# Substitutions in a helical minibinder against myosin light polypeptide 6

Target, myosin light polypeptide 6: MCDFTEDQTAEFKEAFQLFDRTGDGKILYSQCGDVMRALGQNPTNAEVLKVLGNPKSDEMNVKVLDFEHFLPMLQTVAKNKDQGTYEDYVEGLRVFDKEGNGTVMGAEIRHVLVTLGEKMTEEEVEMLVAGHEDSNGCINYEAFVRHILSG

Starting binder: DKREELERIIRILRSIQEKAEKALEKIKKEEDGEEAEKELKIIKFVYHLRGYKYRQIFKYLRQ

Structure prediction before any mutation:
């Protein structure tokens, strides 16, 4: 049995229904992670696949689930806690604060994003950093981290 | 159309998720070190930032 309140469950159902494009009460397996993330969880793709029963990749855009089955999956993901702290994120970003003034140039963040692992496209980078740079192209990273974690 | 814009943004966020997870797996395979720890913190932050973008877009498009 899930530990969610009636108010939470109603909110979750509203979010689920927004992703239900056809209106038949079901979403695709490939949408499961999106709905969970929209509701404040941050599962990896591997965690999502695990709660779905490790479906084959060709099933992800074919198989569907209803809200009755989605809700326990969300509960399982919600019990997994593996997030960094405010201090961890600030320390990571402080590495790029060459002047020690509490800011980092947006260009440096963008560079890290395109060189760390697979290269992100410019559109992907803009999705992450747009609206957080000041008029000088700098980001106050402590305020940025607080904003992200509070949201 | 707001629905089409949402679907476009979701595709972008899914791509970011996949790339961040691949980077995380590469870092986990490396030996522990100062550089690996910094990269891990940055990737986990990107992960959280991506989650934040999901929530914000979703909230505003539902209003």
């Amino acid at each position: 049995m899930c530990d969610f309140t009636e108010d939470q469950t109603a909110e979750f159902k509203e979010a689920f229904q927004l992703f239900d494009r056809t209106g038949d009460g079901k979403i695709l397996y490939s949408q499961c992670g999106d709905v969970m993330r929209a509701l404040g969880q941050n599962p990896t793709n591997a965690e999502v696949l695990k709660v779905l029963g490790n479906p084959k990749s060709d099933e992800m855009n074919v198989k569907v689930l209803d809200f009755e089955h989605f809700l326990p999956m969300l509960q399982t993901v919600a019990k997994n806690k593996d997030q960094g702290t405010y201090e961890d994120y600030v320390e990571g970003l402080r590495v790029f604060d060459k002047e020690g003034n509490g800011t980092v140039m947006g260009a440096e963040i963008r560079h890290v994003l395109v060189t760390l692992g697979e290269k992100m496209t410019e559109e992907e980078v803009e999705m992450l950093v747009a609206g957080h740079e000041d008029s000088n192209g700098c980001i106050n990273y402590e305020a940025f981290v607080r904003h992200i974690l509070s949201g | 159309d707001k629905r089409e814009e949402l679907e476009r943004i979701i595709r972008i966020l899914r791509s970011i998720q996949e790339k961040a997870e691949k980077a995380l797996e590469k870092i986990k395979k490396e030996e522990d070190g100062e550089e690996a720890e910094k990269e891990l913190k940055i990737i986990k932050f990107v992960y959280h930032l991506r989650g934040y973008k999901y929530r914000q877009i979703f909230k505003y498009l539902r209003q």

The 63-residue binder meets the target with two helices. Helix 1 runs past target E123, E124 and M127 and also reaches R21, D34 and N45. Helix 2 lies against a largely nonpolar target surface that includes Y89, L93, F96, L128 and I148, and ends near target A15 and L18.

All structures and effects on binding described here come from computation, not experiment. Each step modifies the current lead, initially the starting binder, and is compared with it.

## Step 1: E7F+R8M

Under E7F+R8M, interaction with the target is predicted to be essentially unaffected. Binder F7 exchanges a salt bridge to target R21 for packing against F19 while still touching R21, and binder M8 gives up the salt bridge to target E123. New packing may offset the lost charge pairs, or neither may matter much. The starting binder stays.

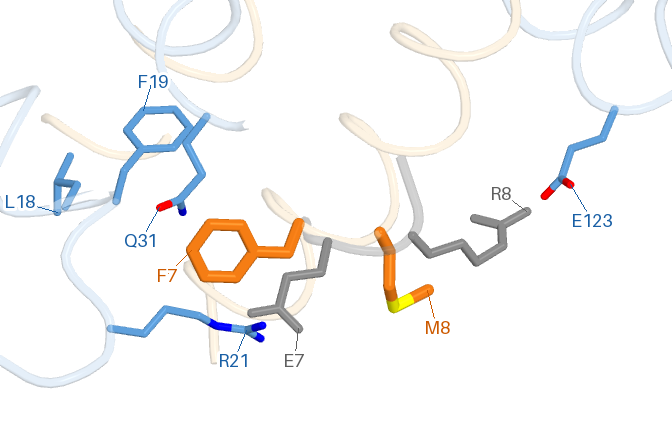
E7F+R8M beside target F19, R21 and E123, with old side chains gray, new ones orange and target residues blue. Each close-up shows one of several predicted models, with close polar atoms joined by dashes; a bond that most other predictions lack is treated as absent in the text.

## Step 2: H48M

Assuming the binder acquires H48M, the complex is expected to be more stable. Histidine at this helix 2 position rests against target Y89 and L149; methionine keeps both and adds I148. A flexible, nonpolar side chain plausibly suits this hydrophobic patch better than a polar ring, even though binder F45 and Y47 lose some packing. H48M is carried forward.

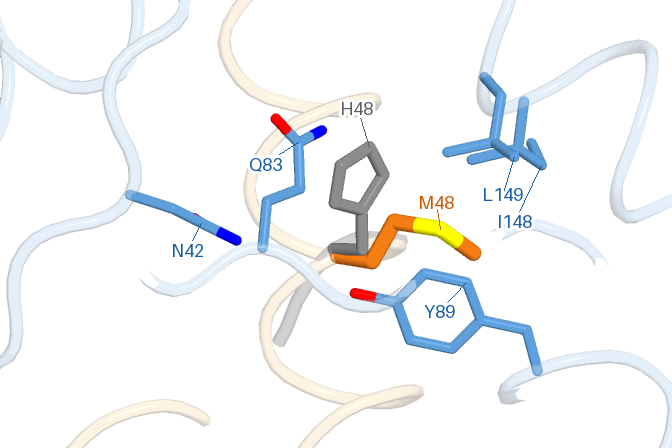
H48M with target Y89, I148 and L149.

## Step 3: K41F+F45L

What K41F+F45L does, in the model, is boost binding. Binder K41 lies against target G92, whereas F41 spreads across Y89, G92, L93 and F96. The smaller binder L45 only grazes target Y89, L93 and F144, the partners of F45. Aromatic packing at position 41 is an attractive explanation, but the substitutions are not separated. Both enter the current lead.

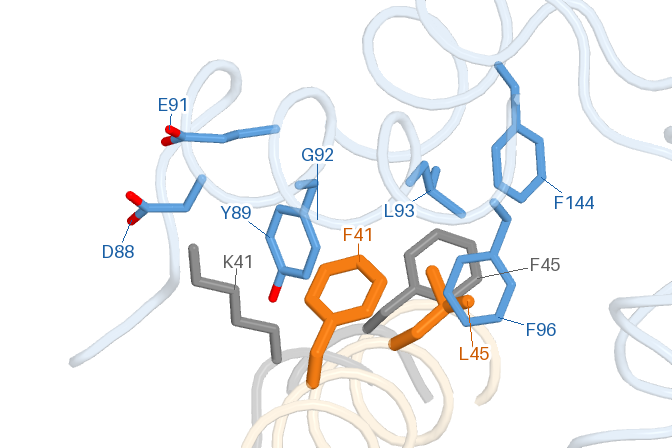
K41F+F45L among target Y89, G92, L93, F96 and F144.

## Step 4: K44R

K44R probably makes no real difference to predicted binding. Lysine just brushes target Y89, and arginine extends toward D82, Q83 and G84 as well without settling against any of them. Such glancing contacts apparently add little, and K44 stays.

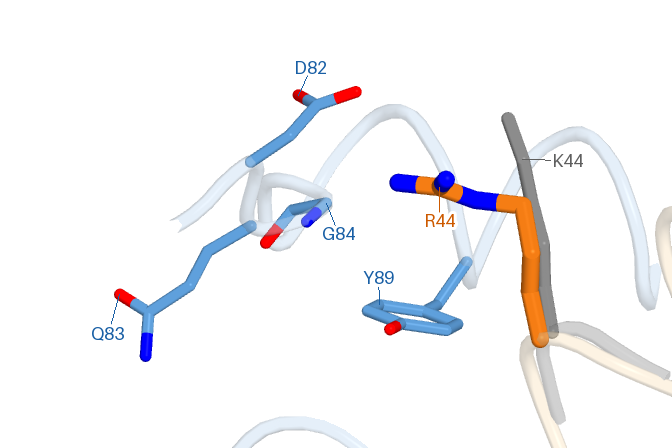
K44R near target D82, Q83, G84 and Y89.

## Step 5: E21F+R50F

The binder with E21F+R50F is expected to bind less avidly than the current lead. Binder F21 loses the glutamate's packing on target T44 and N45 and its hydrogen bond to the N45 backbone. Binder F50 removes a positive charge beside target R37 but makes only marginal contact with R37 and L128. The lost polar anchor may be the cost, although either substitution could be responsible. Neither is kept.

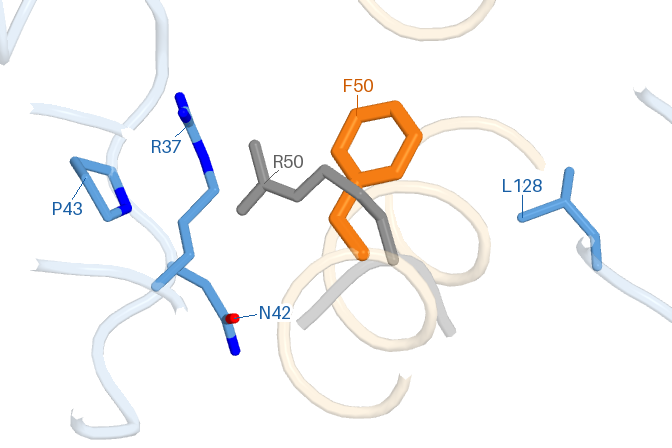
R50F with target R37, N42, P43 and L128.

## Step 6: M48H

There is reason to expect that M48H makes binding weaker. The restored histidine hydrogen-bonds to target Y89 but lets go of I148, and binder Y52 loses its hydrogen bond to target H147. This reversal agrees with step 2 and suggests that nonpolar fit is worth more here than the new polar contact. M48 is retained.

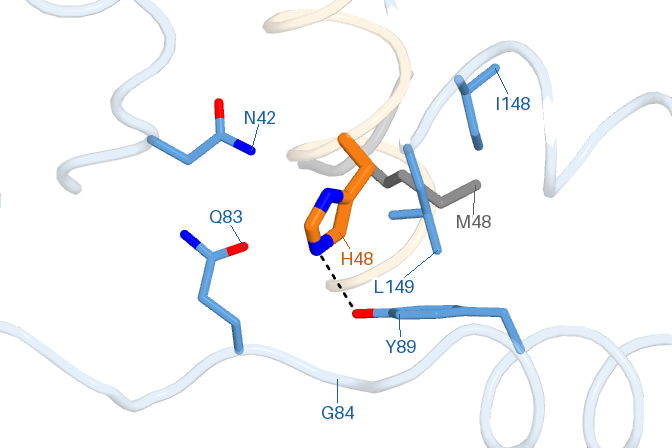
M48H beside target Y89, I148 and L149.

## Step 7: K53R

Under K53R, the modelled interaction is about the same. Arginine keeps the lysine's packing on target M127 and adds hydrogen bonds to the backbone of M127 and A130. These may do little more than replace bonds to water. The current lead is unchanged.

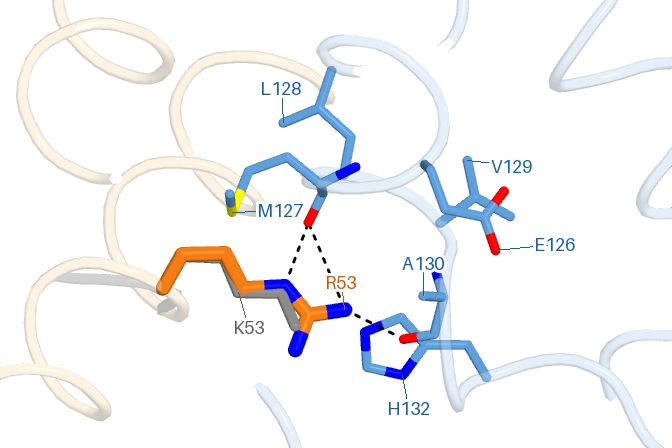
K53R near target M127, A130 and H132.

## Step 8: I16F+Y52G

With I16F+Y52G, the complex is predicted to be far less stable. Binder F16 keeps target L128 and gains M120, but loses E124 and M127. Glycine at binder position 52 gives up the tyrosine's hydrogen bond to target H147 and nearly all its packing on H147 and I148; it also tends to destabilize helices. Either change could account for much of the loss, and the pair is dropped.

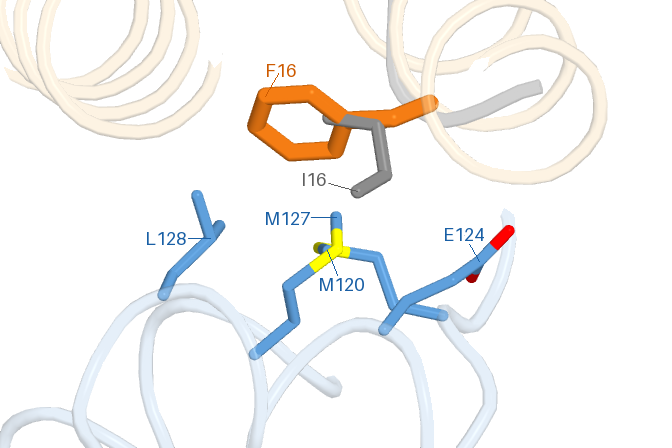
I16F among target M120, E124, M127 and L128.

## Step 9: E7Q

E7Q basically leaves computed binding as it was. The salt bridge to target R21 becomes a faint contact once the side chain is neutral. Together with step 1, this suggests that the charge pair contributes little. E7 stays.

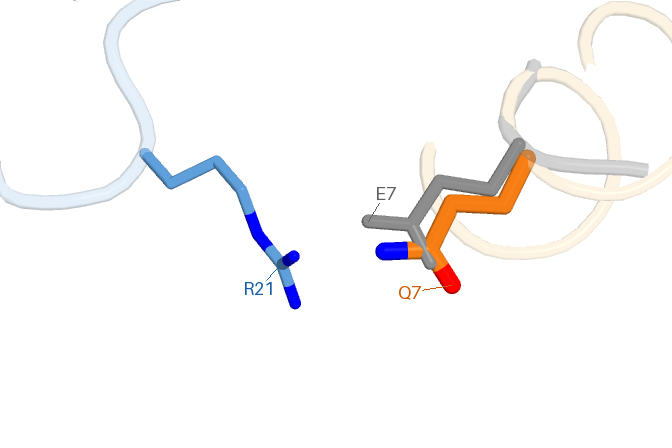
E7Q beside target R21.

## Step 10: F41Y+V46L

F41Y+V46L is predicted to impair binding. Binder Y41 contacts target D88 and G92, losing the phenylalanine's hold on Y89, L93 and F96. Binder L46 meets target L113 in place of M120 and L128. The added hydroxyl may be unwelcome in a nonpolar site, or leucine may fit worse than the compact valine; the pair cannot distinguish these, and neither is adopted.

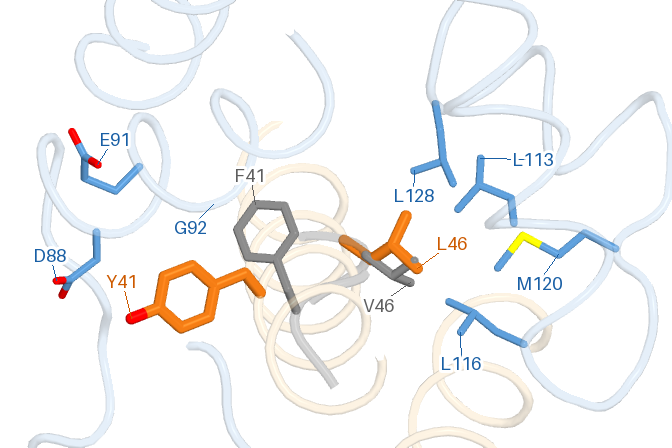
F41Y+V46L with target D88, G92, L113, M120 and L128.

## Step 11: I9M

By prediction, the binder with I9M should bind about as avidly as the current lead. Both side chains rest on target M127, and the longer methionine finds no additional partner. I9 is kept.

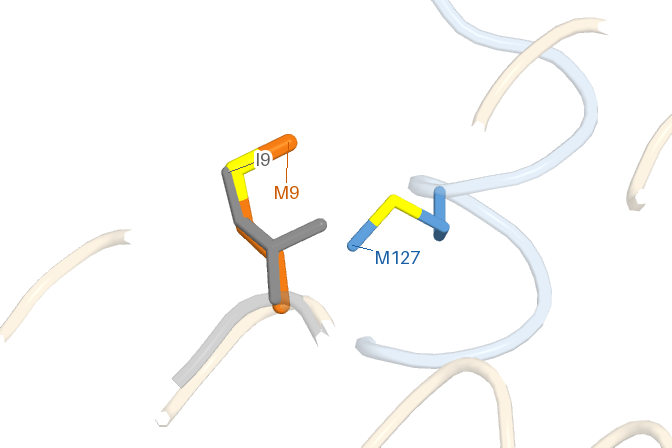
I9M beside target M127.

## Step 12: I16W

There is reason to expect that I16W makes binding much weaker. Tryptophan retains target E124, M127 and L128 and even hydrogen-bonds to the E124 backbone. However, packing is lost between binder K19 and target E124, and between binder V46 and target L128. The bulky indole may push its neighbours out of register. The current lead keeps I16.

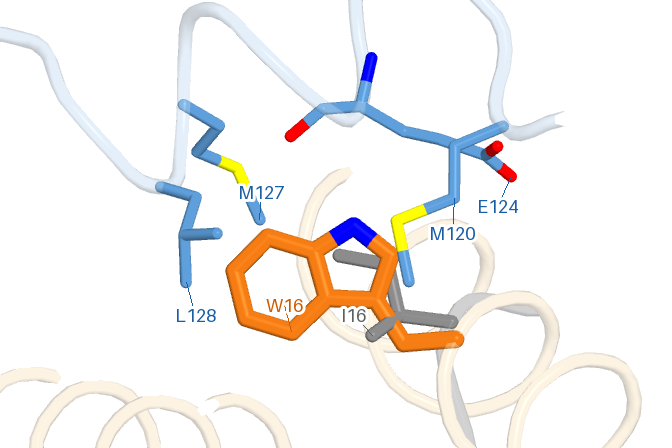
I16W among target M120, E124, M127 and L128.

## Step 13: I10S+K38M

Under I10S+K38M, interaction with the target is predicted to be disfavoured. Binder M38 packs against target V95 and F96, where lysine scarcely reaches V95. Binder S10, however, loses the isoleucine's packing on target F19, while binder R14 loses its hydrogen bond to the target S30 backbone and binder L61 parts from target L18. These losses may outweigh the gain at position 38. Both substitutions are discarded.

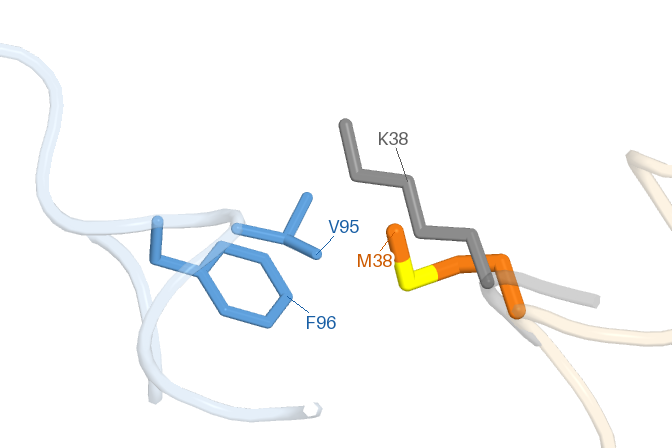
K38M with target V95 and F96.

## Step 14: F58L

Assuming the binder acquires F58L, the modelled complex is more stable. Phenylalanine touches target E11, A15, L18, A38 and L39, whereas leucine touches only A15 and A38. Elsewhere, binder L61 gains target F19 and binder K44 gains target Y89. The smaller side chain may let helix 2 seat better despite its own reduced reach. F58L joins the current lead.

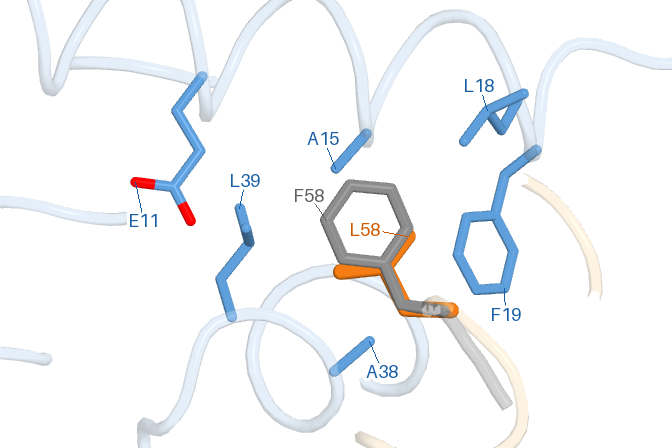
F58L among target E11, A15, L18, F19, A38 and L39.

## Step 15: L13Y

What L13Y does is sharply reduce predicted binding. Tyrosine packs against target M127, which leucine only skims, but binder I16 and K53 both lose M127, and binder Y54 loses its hydrogen bond to target D34. The larger ring seems to displace useful contacts, and gains at binder R3 and I10 do not compensate. L13 stays.

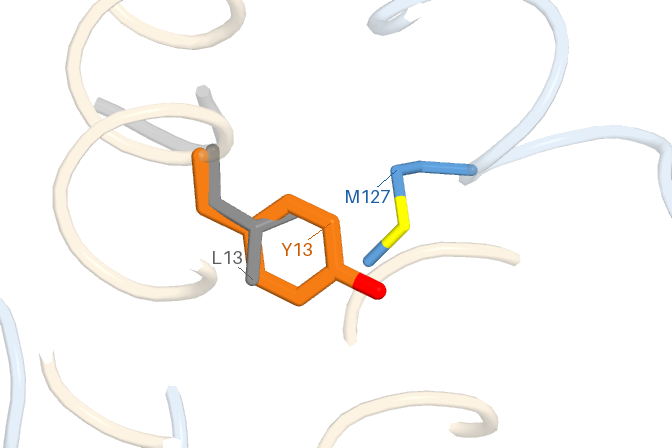
L13Y beside target M127.

## Step 16: R50L

R50L is expected to improve binding. Arginine hydrogen-bonds to target N42 but also lies against target R37, another positive charge. Leucine makes no persistent target contact, so relief of repulsion is a likely cause. Binder L13 and K53 also gain contacts with target M127, and binder L45 with target L93. Step 5 removes the same charge, but the phenyl ring or the accompanying E21F may mask the benefit there. R50L is carried forward.

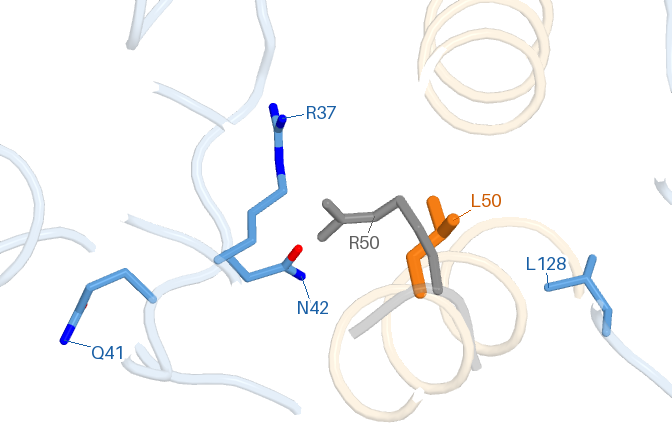
R50L near target R37, Q41, N42 and L128.

## Step 17: L49M

The binder with L49M is predicted to bind about as avidly as the current lead. Methionine preserves packing on target L128 and F144 and loses I148. Either aliphatic side chain appears adequate for this nonpolar site, and L49 remains.

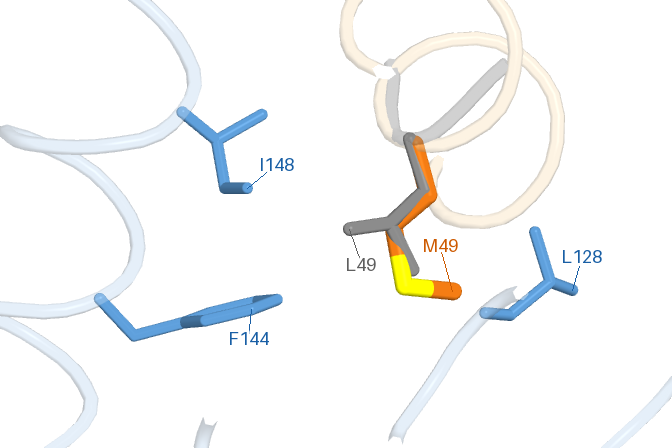
L49M with target L128, F144 and I148.

## Step 18: K44R+L49M

There is reason to expect that K44R+L49M makes binding neither appreciably stronger nor weaker. Binder R44 has a looser contact with target Y89 than lysine does, and binder M49 again keeps target L128 and F144 without I148. Each is roughly neutral alone, and the combination is not adopted.

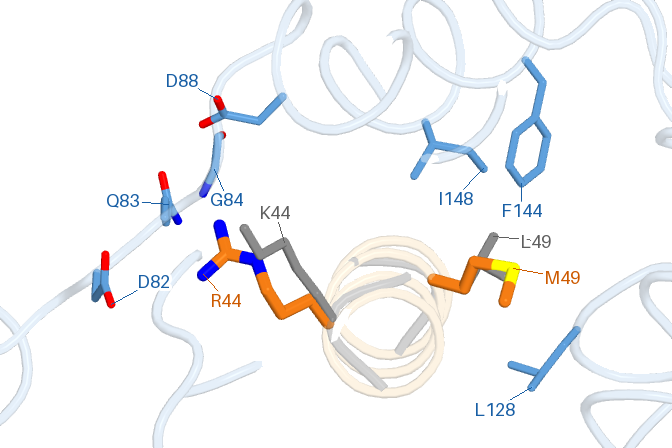
K44R+L49M with target D82, Q83, G84, L128, F144 and I148.

## Step 19: E18D+K44R

Under E18D+K44R, the computed interaction is largely unaffected. Binder E18 only grazes target N45, while D18 sits near the like-charged target E118. Binder R44 again loosens the contact with target Y89. Neither apparent drawback shows in the outcome, and the current lead stands.

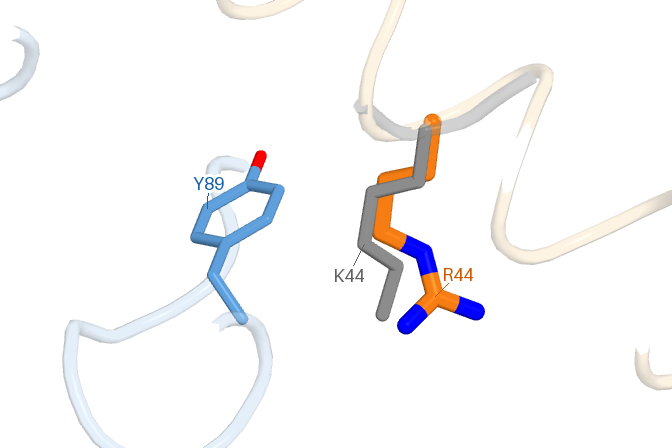
K44R beside target Y89.

## Final design: K41F+F45L+H48M+R50L+F58L

The best design overall is the lead from step 16. It is predicted to bind far better than the starting binder, and its interface is modelled with confidence.

Final binder: DKREELERIIRILRSIQEKAEKALEKIKKEEDGEEAEKELFIIKLVYMLLGYKYRQILKYLRQ

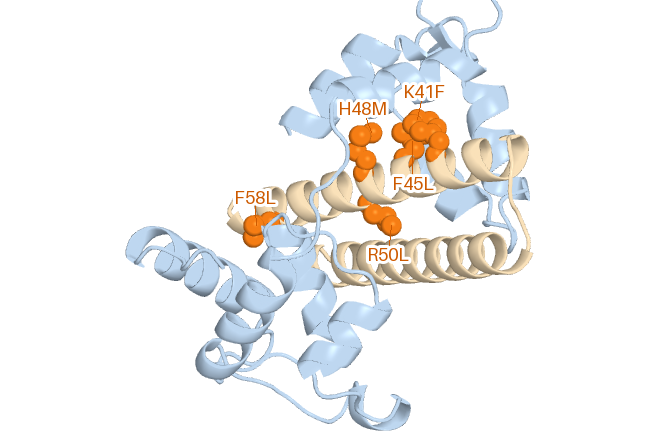
The whole final complex, with the target pale blue, the binder pale orange and the side chains that differ from the start as orange spheres.

## What the target wants from a binder

The predictions favour a nonpolar face on helix 2, where all the retained substitutions lie. Binder F41, introduced together with L45, covers target Y89, G92, L93 and F96. Methionine is preferred to histidine at binder position 48, against target Y89, I148 and L149, and position 49 accepts leucine or methionine against target L128 and F144. Leucine is favoured over phenylalanine at binder position 58, facing target A15 and A38, and over arginine at position 50, near target R37.

On helix 1, the predictions favour medium-sized aliphatic residues at binder positions 13 and 16, around target M127. Binder I10, E21, V46 and Y52 seem worth preserving, with E21 and Y52 hydrogen-bonding to target N45 and H147 respectively, although the evidence for each comes only from paired substitutions. The changes tried at binder positions 7, 8, 9, 18, 44 and 53 have little predicted effect.

The models argue against large aromatics at binder positions 13 and 16, a positive charge beside target R37 and, less certainly, tyrosine at position 41 or glycine at position 52. An extra hydrogen bond or a larger side chain does not reliably help; the predictions favour residues that match the local surface and leave their neighbours' packing largely intact.